# Fitting a helical minibinder to a Pneumocystis t-SNARE protein

The target is a t-SNARE coiled-coil homology domain-containing protein from Pneumocystis, possibly just one domain of it: MIPSIPIYEQQNDRRLKELESKVSMLKDITLDIHKQASDMTMIEQSKQAISRLTRDVHNSALRLNRVLLTKISIFKCWIFLIL

The starting binder has 73 residues: DAKLIAKILELTGELLYELDIFQNKFDSIVADRKSGKISEKETEKRAKKLIKIINKIVKIVKKIKKQVKKLNS

In silico complex, binder last:
Amino acid sequence: MIPSIPIYEQQNDRRLKELESKVSMLKDITLDIHKQASDMTMIEQSKQAISRLTRDVHNSALRLNRVLLTKISIFKCWIFLIL
Amino acid sequence: DAKLIAKILELTGELLYELDIFQNKFDSIVADRKSGKISEKETEKRAKKLIKIINKIVKIVKKIKKQVKKLNS
């Protein structure tokens, strides 16, 4: 349990780990497809997994962006208040 | 922090661009192989190009990780 980590640092770390995990899985399946290019059944079965993993990577990247953009928006509000 | 965040957002944009290319090329391979438009050998050749894209994506993710660690430190 880590009680003192700010919420946005925790979100960044979690989103980064999600992103790394999904990209690693995508790479593994892609290598399998290359190795088994003769196996049309395997390639077809991989279609659903590839589509799902690609969507997961896309969503993980967007979630990371939202956390970072929220931080920038807070900084912009501060600048307006000071100015 | 603003420079680090801007860099991370740029890298994420590159990641999403490459991911879109990856998805489109993969879908093309499946469709063309299923219809008999490309051979097993051509499928292997195109799958090799997918590997190049995924390796680029892995590299981008490593760069993002590096910048996030700087931001959190």
């Amino acid at each position: 349990m880590i009680p003192s980590i700010p919420i946005y640092e925790q979100q960044n770390d979690r989103r980064l780990k999600e992103l790394e995990s999904k990209v690693s899985m995508l790479k593994d399946i892609t290598l399998d497809i290359h190795k088994q290019a003769s196996d049309m059944t395997m390639i077809e079965q991989s279609k659903q997994a590839i589509s799902r993993l690609t969507r997961d990577v896309h969503n993980s990247a967007l979630r990371l962006n939202r956390v970072l953009l929220t931080k920038i928006s807070i900084f912009k509000c501060w600048i307006f208040l000071i100015l | 922090d603003a420079k680090l965040i801007a860099k991370i957002l740029e890298l994420t944009g590159e990641l999403l661009y490459e991911l879109d290319i990856f998805q489109n090329k993969f879908d093309s391979i499946v469709a063309d192989r299923k219809s008999g438009k490309i051979s097993e050998k051509e499928t292997e050749k195109r799958a090799k190009k997918l590997i190049k894209i995924i390796n680029k994506i892995v590299k981008i993710v490593k760069k993002i990780k590096k910048q996030v660690k700087k931001l959190n430190s």

The site spans two helical stretches of the target, E9 to H34 and M40 to I72, with A37 and S38 in the loop between them. The binder's helix 1 lies mostly along the second stretch, and its helix 2 along the first. All structures and binding effects here are computed, and only experiments could confirm them.

Each round mutates the best design so far and is compared with it. Mutations always name binder residues.

## Along helix 2

What does N72Y do at the binder's C-terminal end, where asparagine rests against the target's E9? The score hardly moves, so the starting design stays. Tyrosine keeps E9 and adds packing and a hydrogen bond with the target's N12, but contacts at a helix tip may be too exposed to count for much.

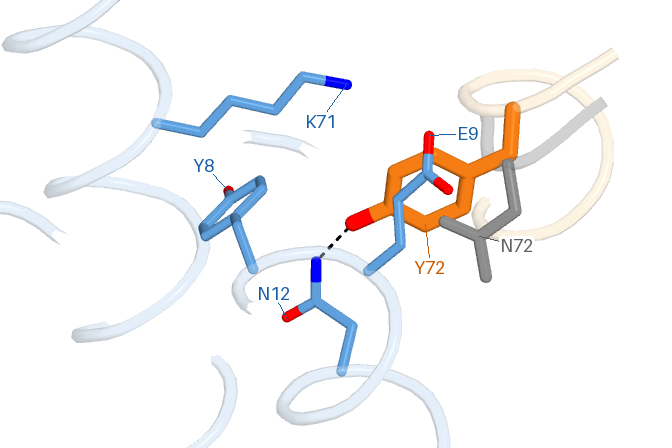
N72Y near the target's E9 and N12, with the old side chain in gray, the new one in orange and target residues in blue. Only one of the repeated predictions is pictured each time, with dashes for its possible hydrogen bonds; the discussion ignores those that don't recur across predictions.

How about E44D, which shortens a glutamate that only grazes the target's H34 and A37? The variant is inferior by the score and is dropped. Aspartate forms a hydrogen bond to H34, so the contacts do not explain the decline. Its weaker preference for helices may be responsible.

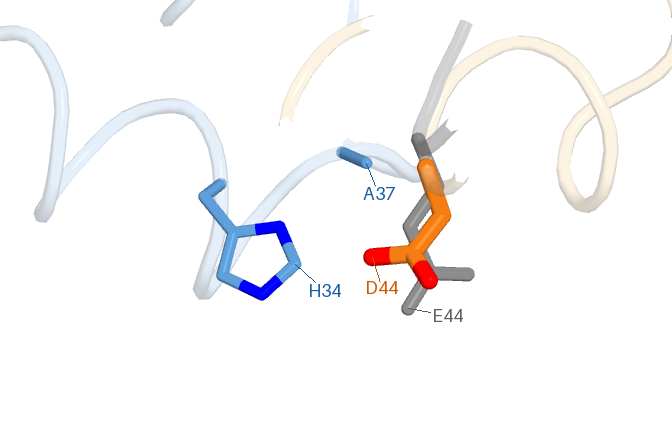
E44D beside the target's H34 and A37.

What happens with I54M, where isoleucine sits against the target's L26 and K27? By the model, binding is about as likely as before, and isoleucine stays. Methionine holds both contacts and extends to the target's T30, suggesting that a flexible nonpolar chain serves as well as a branched one.

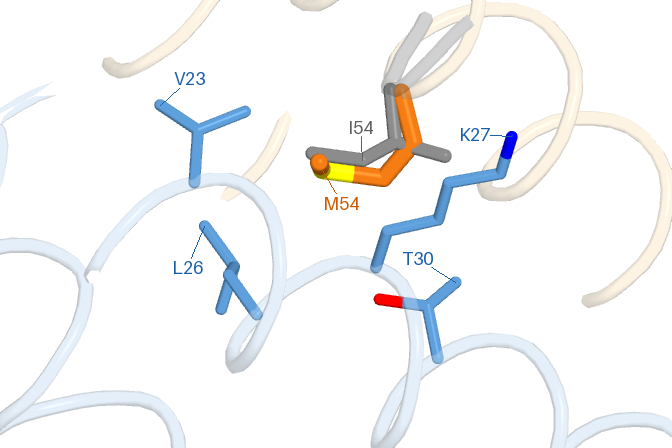
I54M with the target's V23, L26, K27 and T30.

One turn away, how does I51H affect a position that leans on the target's L31 and H34? The score is essentially level, and the mutation is not kept. Histidine retains L31 but loses H34. Small gains elsewhere, including the binder's V30 meeting the target's I43, may offset that.

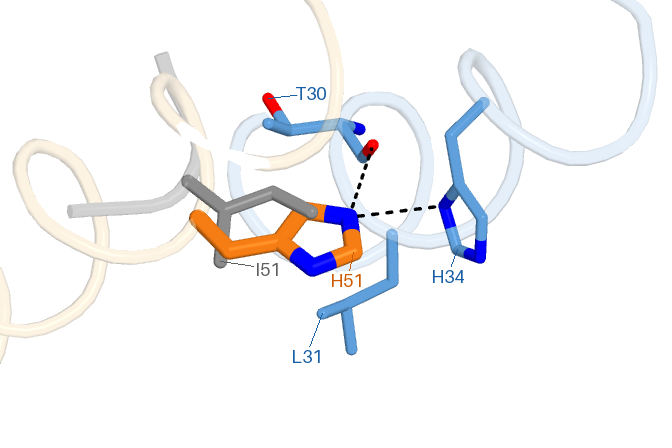
I51H facing the target's T30, L31 and H34.

## The target's bend and the helical faces

What comes of R33L, late in helix 1, where arginine lies against the target's M40? The variant is far less likely to bind, by the model, and is discarded. No reliable bound arrangement emerges, so there are no new contacts to interpret. Leucine might seem a natural partner for methionine, but arginine's reach or charged tip may be needed here.

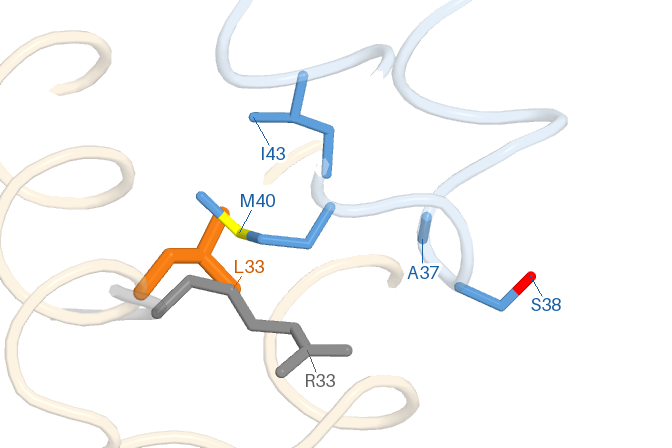
R33L, overlaid on the earlier design's pose, near the target's A37, S38, M40 and I43.

What is the effect of L16A, which trims a helix 1 leucine resting on the target's H58? The two designs score about alike, so leucine stays for now. Alanine scarcely reaches H58, and the salt bridge from the binder's D1 to the target's K71 disappears. Apparently neither contact was contributing much.

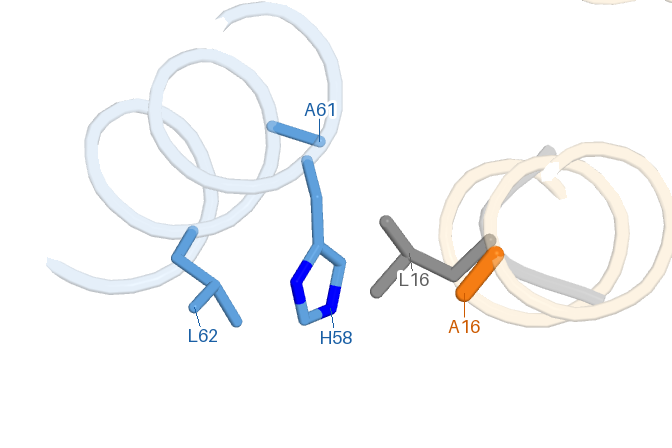
L16A opposite the target's H58, A61 and L62.

What if I54E puts a charge where isoleucine meets the target's L26 and K27? This design is far inferior by the score and is set aside. Glutamate still touches both and forms a hydrogen bond to the backbone of K27. Since methionine is tolerated, the likely cost is stripping water from a carboxylate beside a leucine, which one hydrogen bond cannot repay.

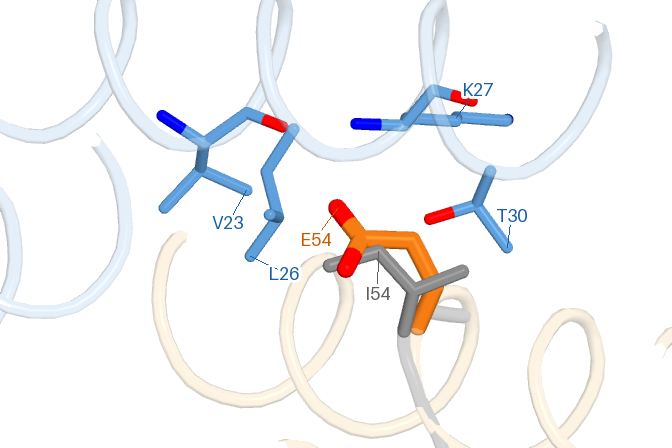
I54E among the target's V23, L26, K27 and T30.

How does K65Q play out in helix 2, where lysine covers the target's L16 and E20 and forms a salt bridge with the latter? By the model, the variant is less likely to bind, and lysine stays. Glutamine keeps L16 but offers E20 only a hydrogen bond. That acidic residue probably prefers an oppositely charged partner.

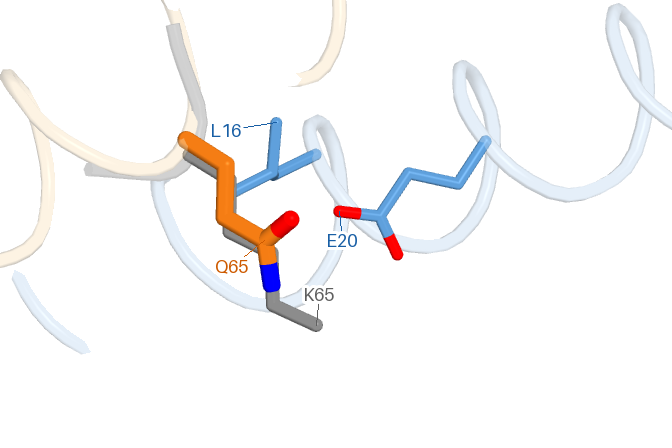
K65Q next to the target's L16 and E20.

And L16F, which puts an aromatic ring in place of the binder leucine touching the target's H58? It is superior by the score and becomes the best design so far. Phenylalanine spans the target's H58, A61 and L62, while a few contacts elsewhere come and go. The ring seems to cover a surface that leucine leaves underused, which would also explain why alanine costs so little.

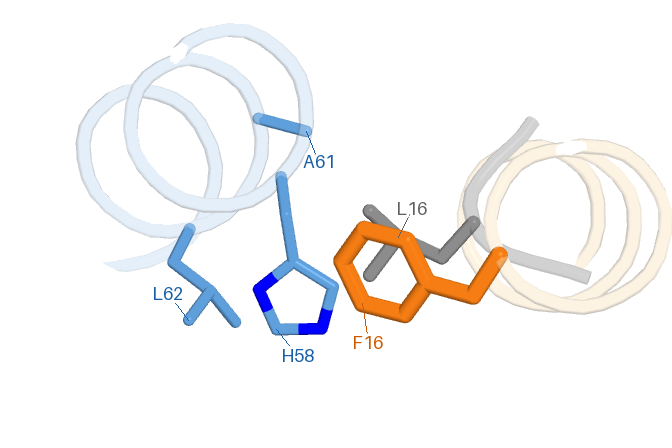
L16F against the target's H58, A61 and L62.

## The interface's edges and the patch around the target's L31

With F16 now in the binder, what does K69E do to a helix 2 lysine that has no lasting contact with the target? Predicted binding is practically unchanged, and the mutation is not adopted. Glutamate finds no steady partner either, which is probably why reversing the charge matters so little.

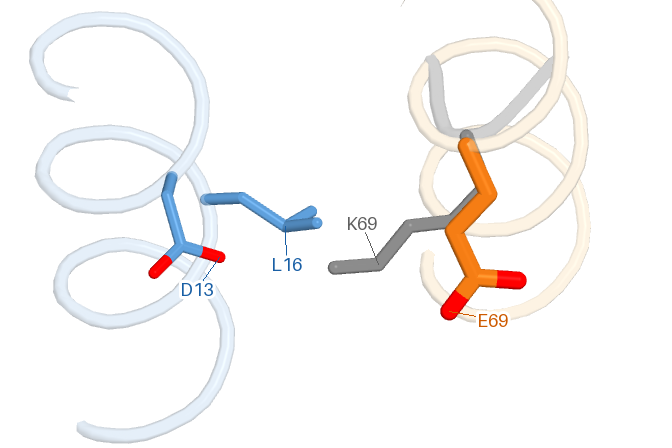
K69E with the target's D13 and L16.

What about I8E, early in helix 1, where isoleucine meets the target's L68? The score stays about even, and isoleucine is retained. Glutamate still lies against L68. Unlike binder position 54, this spot may be open enough for the carbon chain to pack while the charge remains in water.

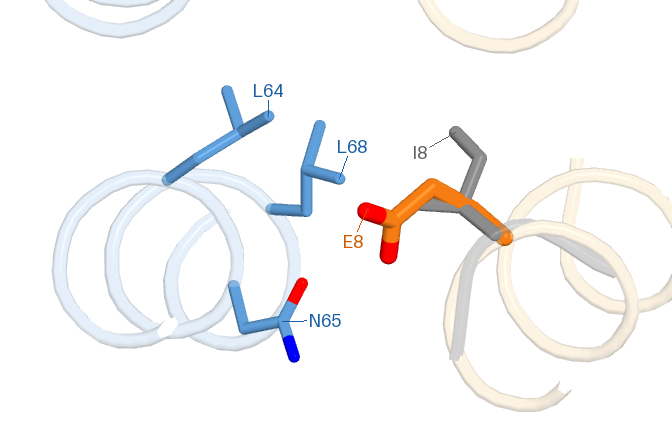
I8E near the target's L64, N65 and L68.

How does helix 2 respond to I51P, replacing the isoleucine on the target's L31 and H34? The model sees little difference, and the change is not carried forward. Proline touches the target's T30 and L31, while the binder's E44 picks up H34, perhaps compensating. Proline usually disrupts helices, so this tolerance deserves caution.

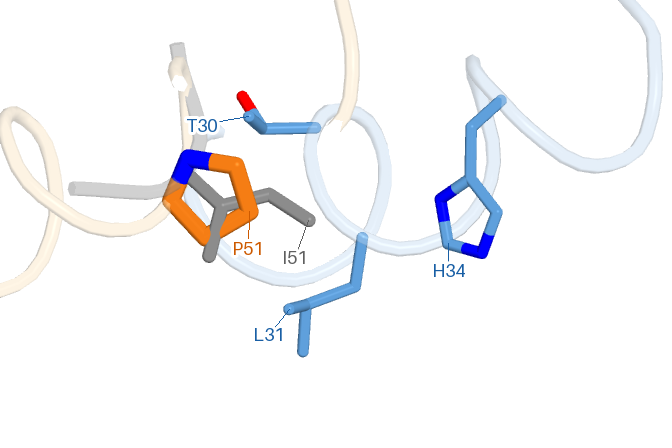
I51P alongside the target's T30, L31 and H34.

What does R33Y make of the arginine's contact with the target's M40? Binding becomes less likely, by the model, so arginine remains. Tyrosine still touches M40, and the contacts alone do not account for the loss. Both tyrosine and leucine lack arginine's charge and long flexible chain, and either feature could matter.

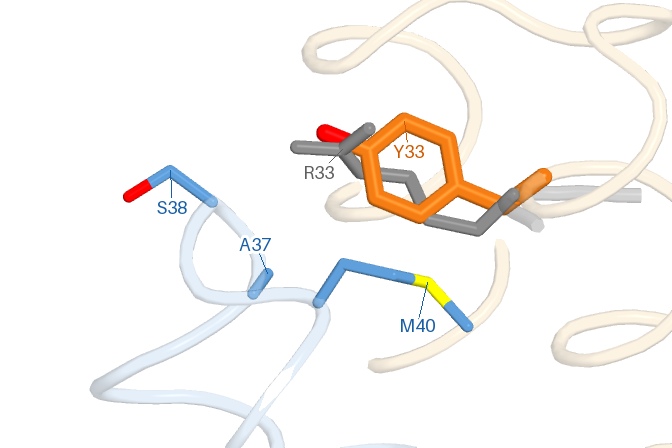
R33Y by the target's A37, S38 and M40.

What follows from N72Q, now that the binder's asparagine touches the target's E9 and hydrogen-bonds to its D13? The score is much the same, and asparagine stays. Glutamine keeps both interactions and adds a hydrogen bond to the target's N12. As with tyrosine, an extra bond at this end seems to be worth little.

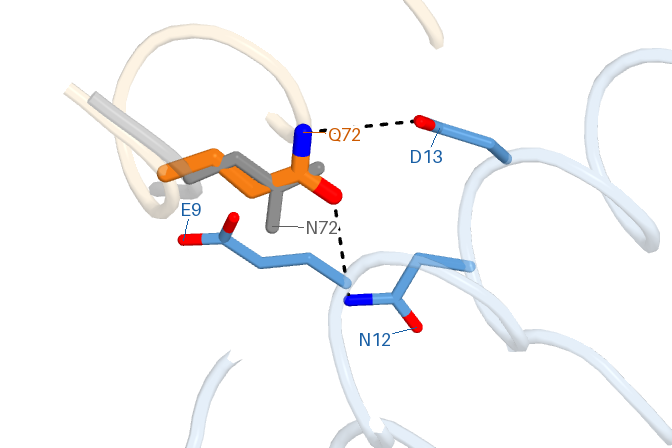
N72Q with the target's E9, N12 and D13.

How does I51H fare in the design carrying F16, where isoleucine still contacts the target's L31 and H34? This time it is inferior by the score and is rejected. Histidine again keeps only L31, now without the gains elsewhere seen in its earlier round or with proline. That may explain the difference, though the contacts cannot settle it.

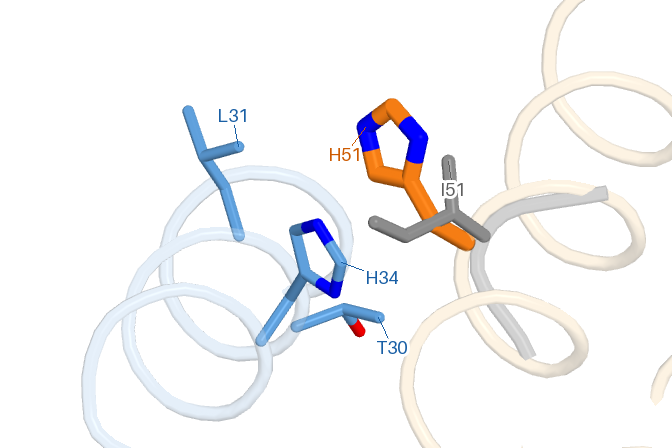
I51H in the F16 design, with the target's T30, L31 and H34.

## Where the binder meets both target helices

What does A47L do in helix 2, where a small alanine touches the target's H34? The variant is more likely to bind, by the model, and takes over as the best design so far. Leucine reaches the target's I33, H34 and A37. The binder's E44 also settles against H34 and A37, with a hydrogen bond to the histidine. The larger side chain plausibly fills spare room by the target's bend and steadies its neighbor.

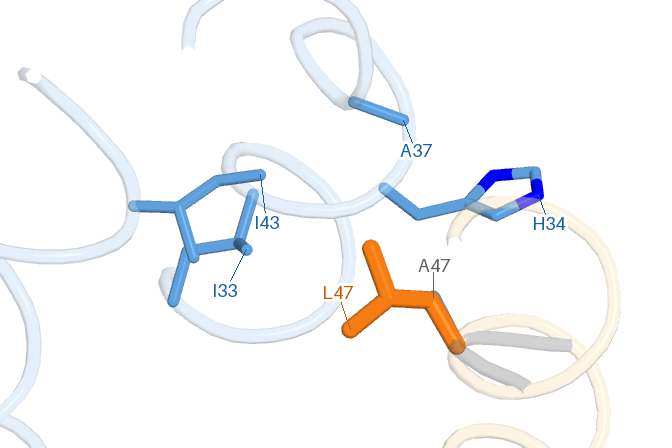
A47L with the target's I33, H34, A37 and I43.

In the design with F16 and L47, what happens when L19F enlarges the helix 1 leucine lying across the target's T54, V57 and H58? The result is far inferior by the score, and leucine is kept. The ring loses H58 and reaches the target's V23 and L26. Elsewhere, the binder's F22 loses the target's I50, and the binder's E44 and L47 each lose an interaction near the bend. The added bulk probably shifts an already snug fit.

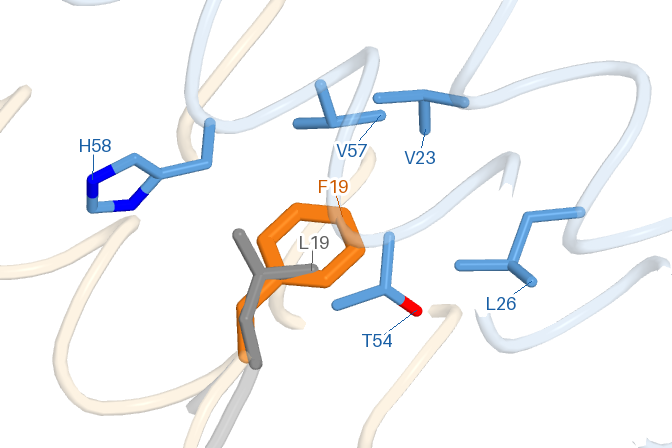
L19F amid the target's V23, L26, T54, V57 and H58.

How about V30L, farther along helix 1, where valine touches the target's K47? The score is about level, so valine stays. Leucine adds the target's I43 and E44, and the binder's F26 also gains I43. There seems to be room here, but filling it brings no clear predicted benefit.

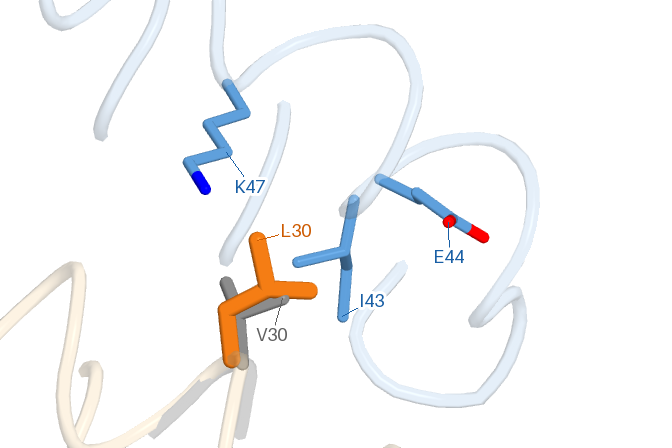
V30L opposite the target's I43, E44 and K47.

## What this target wants

The best design overall is L16F+A47L, which is far superior to the start by the score and has a confidently predicted interface: DAKLIAKILELTGELFYELDIFQNKFDSIVADRKSGKISEKETEKRLKKLIKIINKIVKIVKKIKKQVKKLNS

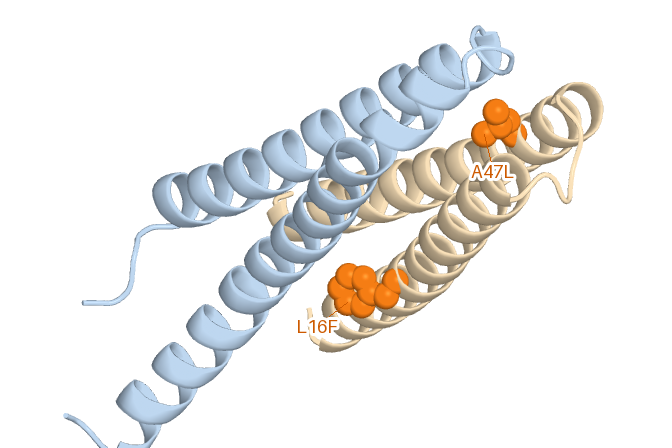
The final complex, with the target in pale blue, the binder in pale orange and the side chains that differ from the start as orange spheres.

The predictions favor a nonpolar core with side chains sized to each spot. Binder position 16 does best with an aromatic ring over the target's H58, A61 and L62, and position 47 with leucine against the target's I33, H34 and A37. Position 19 prefers leucine to a ring, position 54 takes isoleucine or methionine, and isoleucine is the safest choice at 51. The binder's F22, F26 and V61 also pack along the target, though their importance is untested.

Around that core, the model favors binder R33 against the target's M40, binder K65 paired with the target's E20, and binder E44 beside the target's H34. It argues against leucine or tyrosine at binder position 33, aspartate at 44, a negative charge at 54 and losing the positive charge at 65. Binder positions 8, 30, 69 and 72 accept the substitutions tried, and extra contacts at 30 and 72 do little for predicted binding.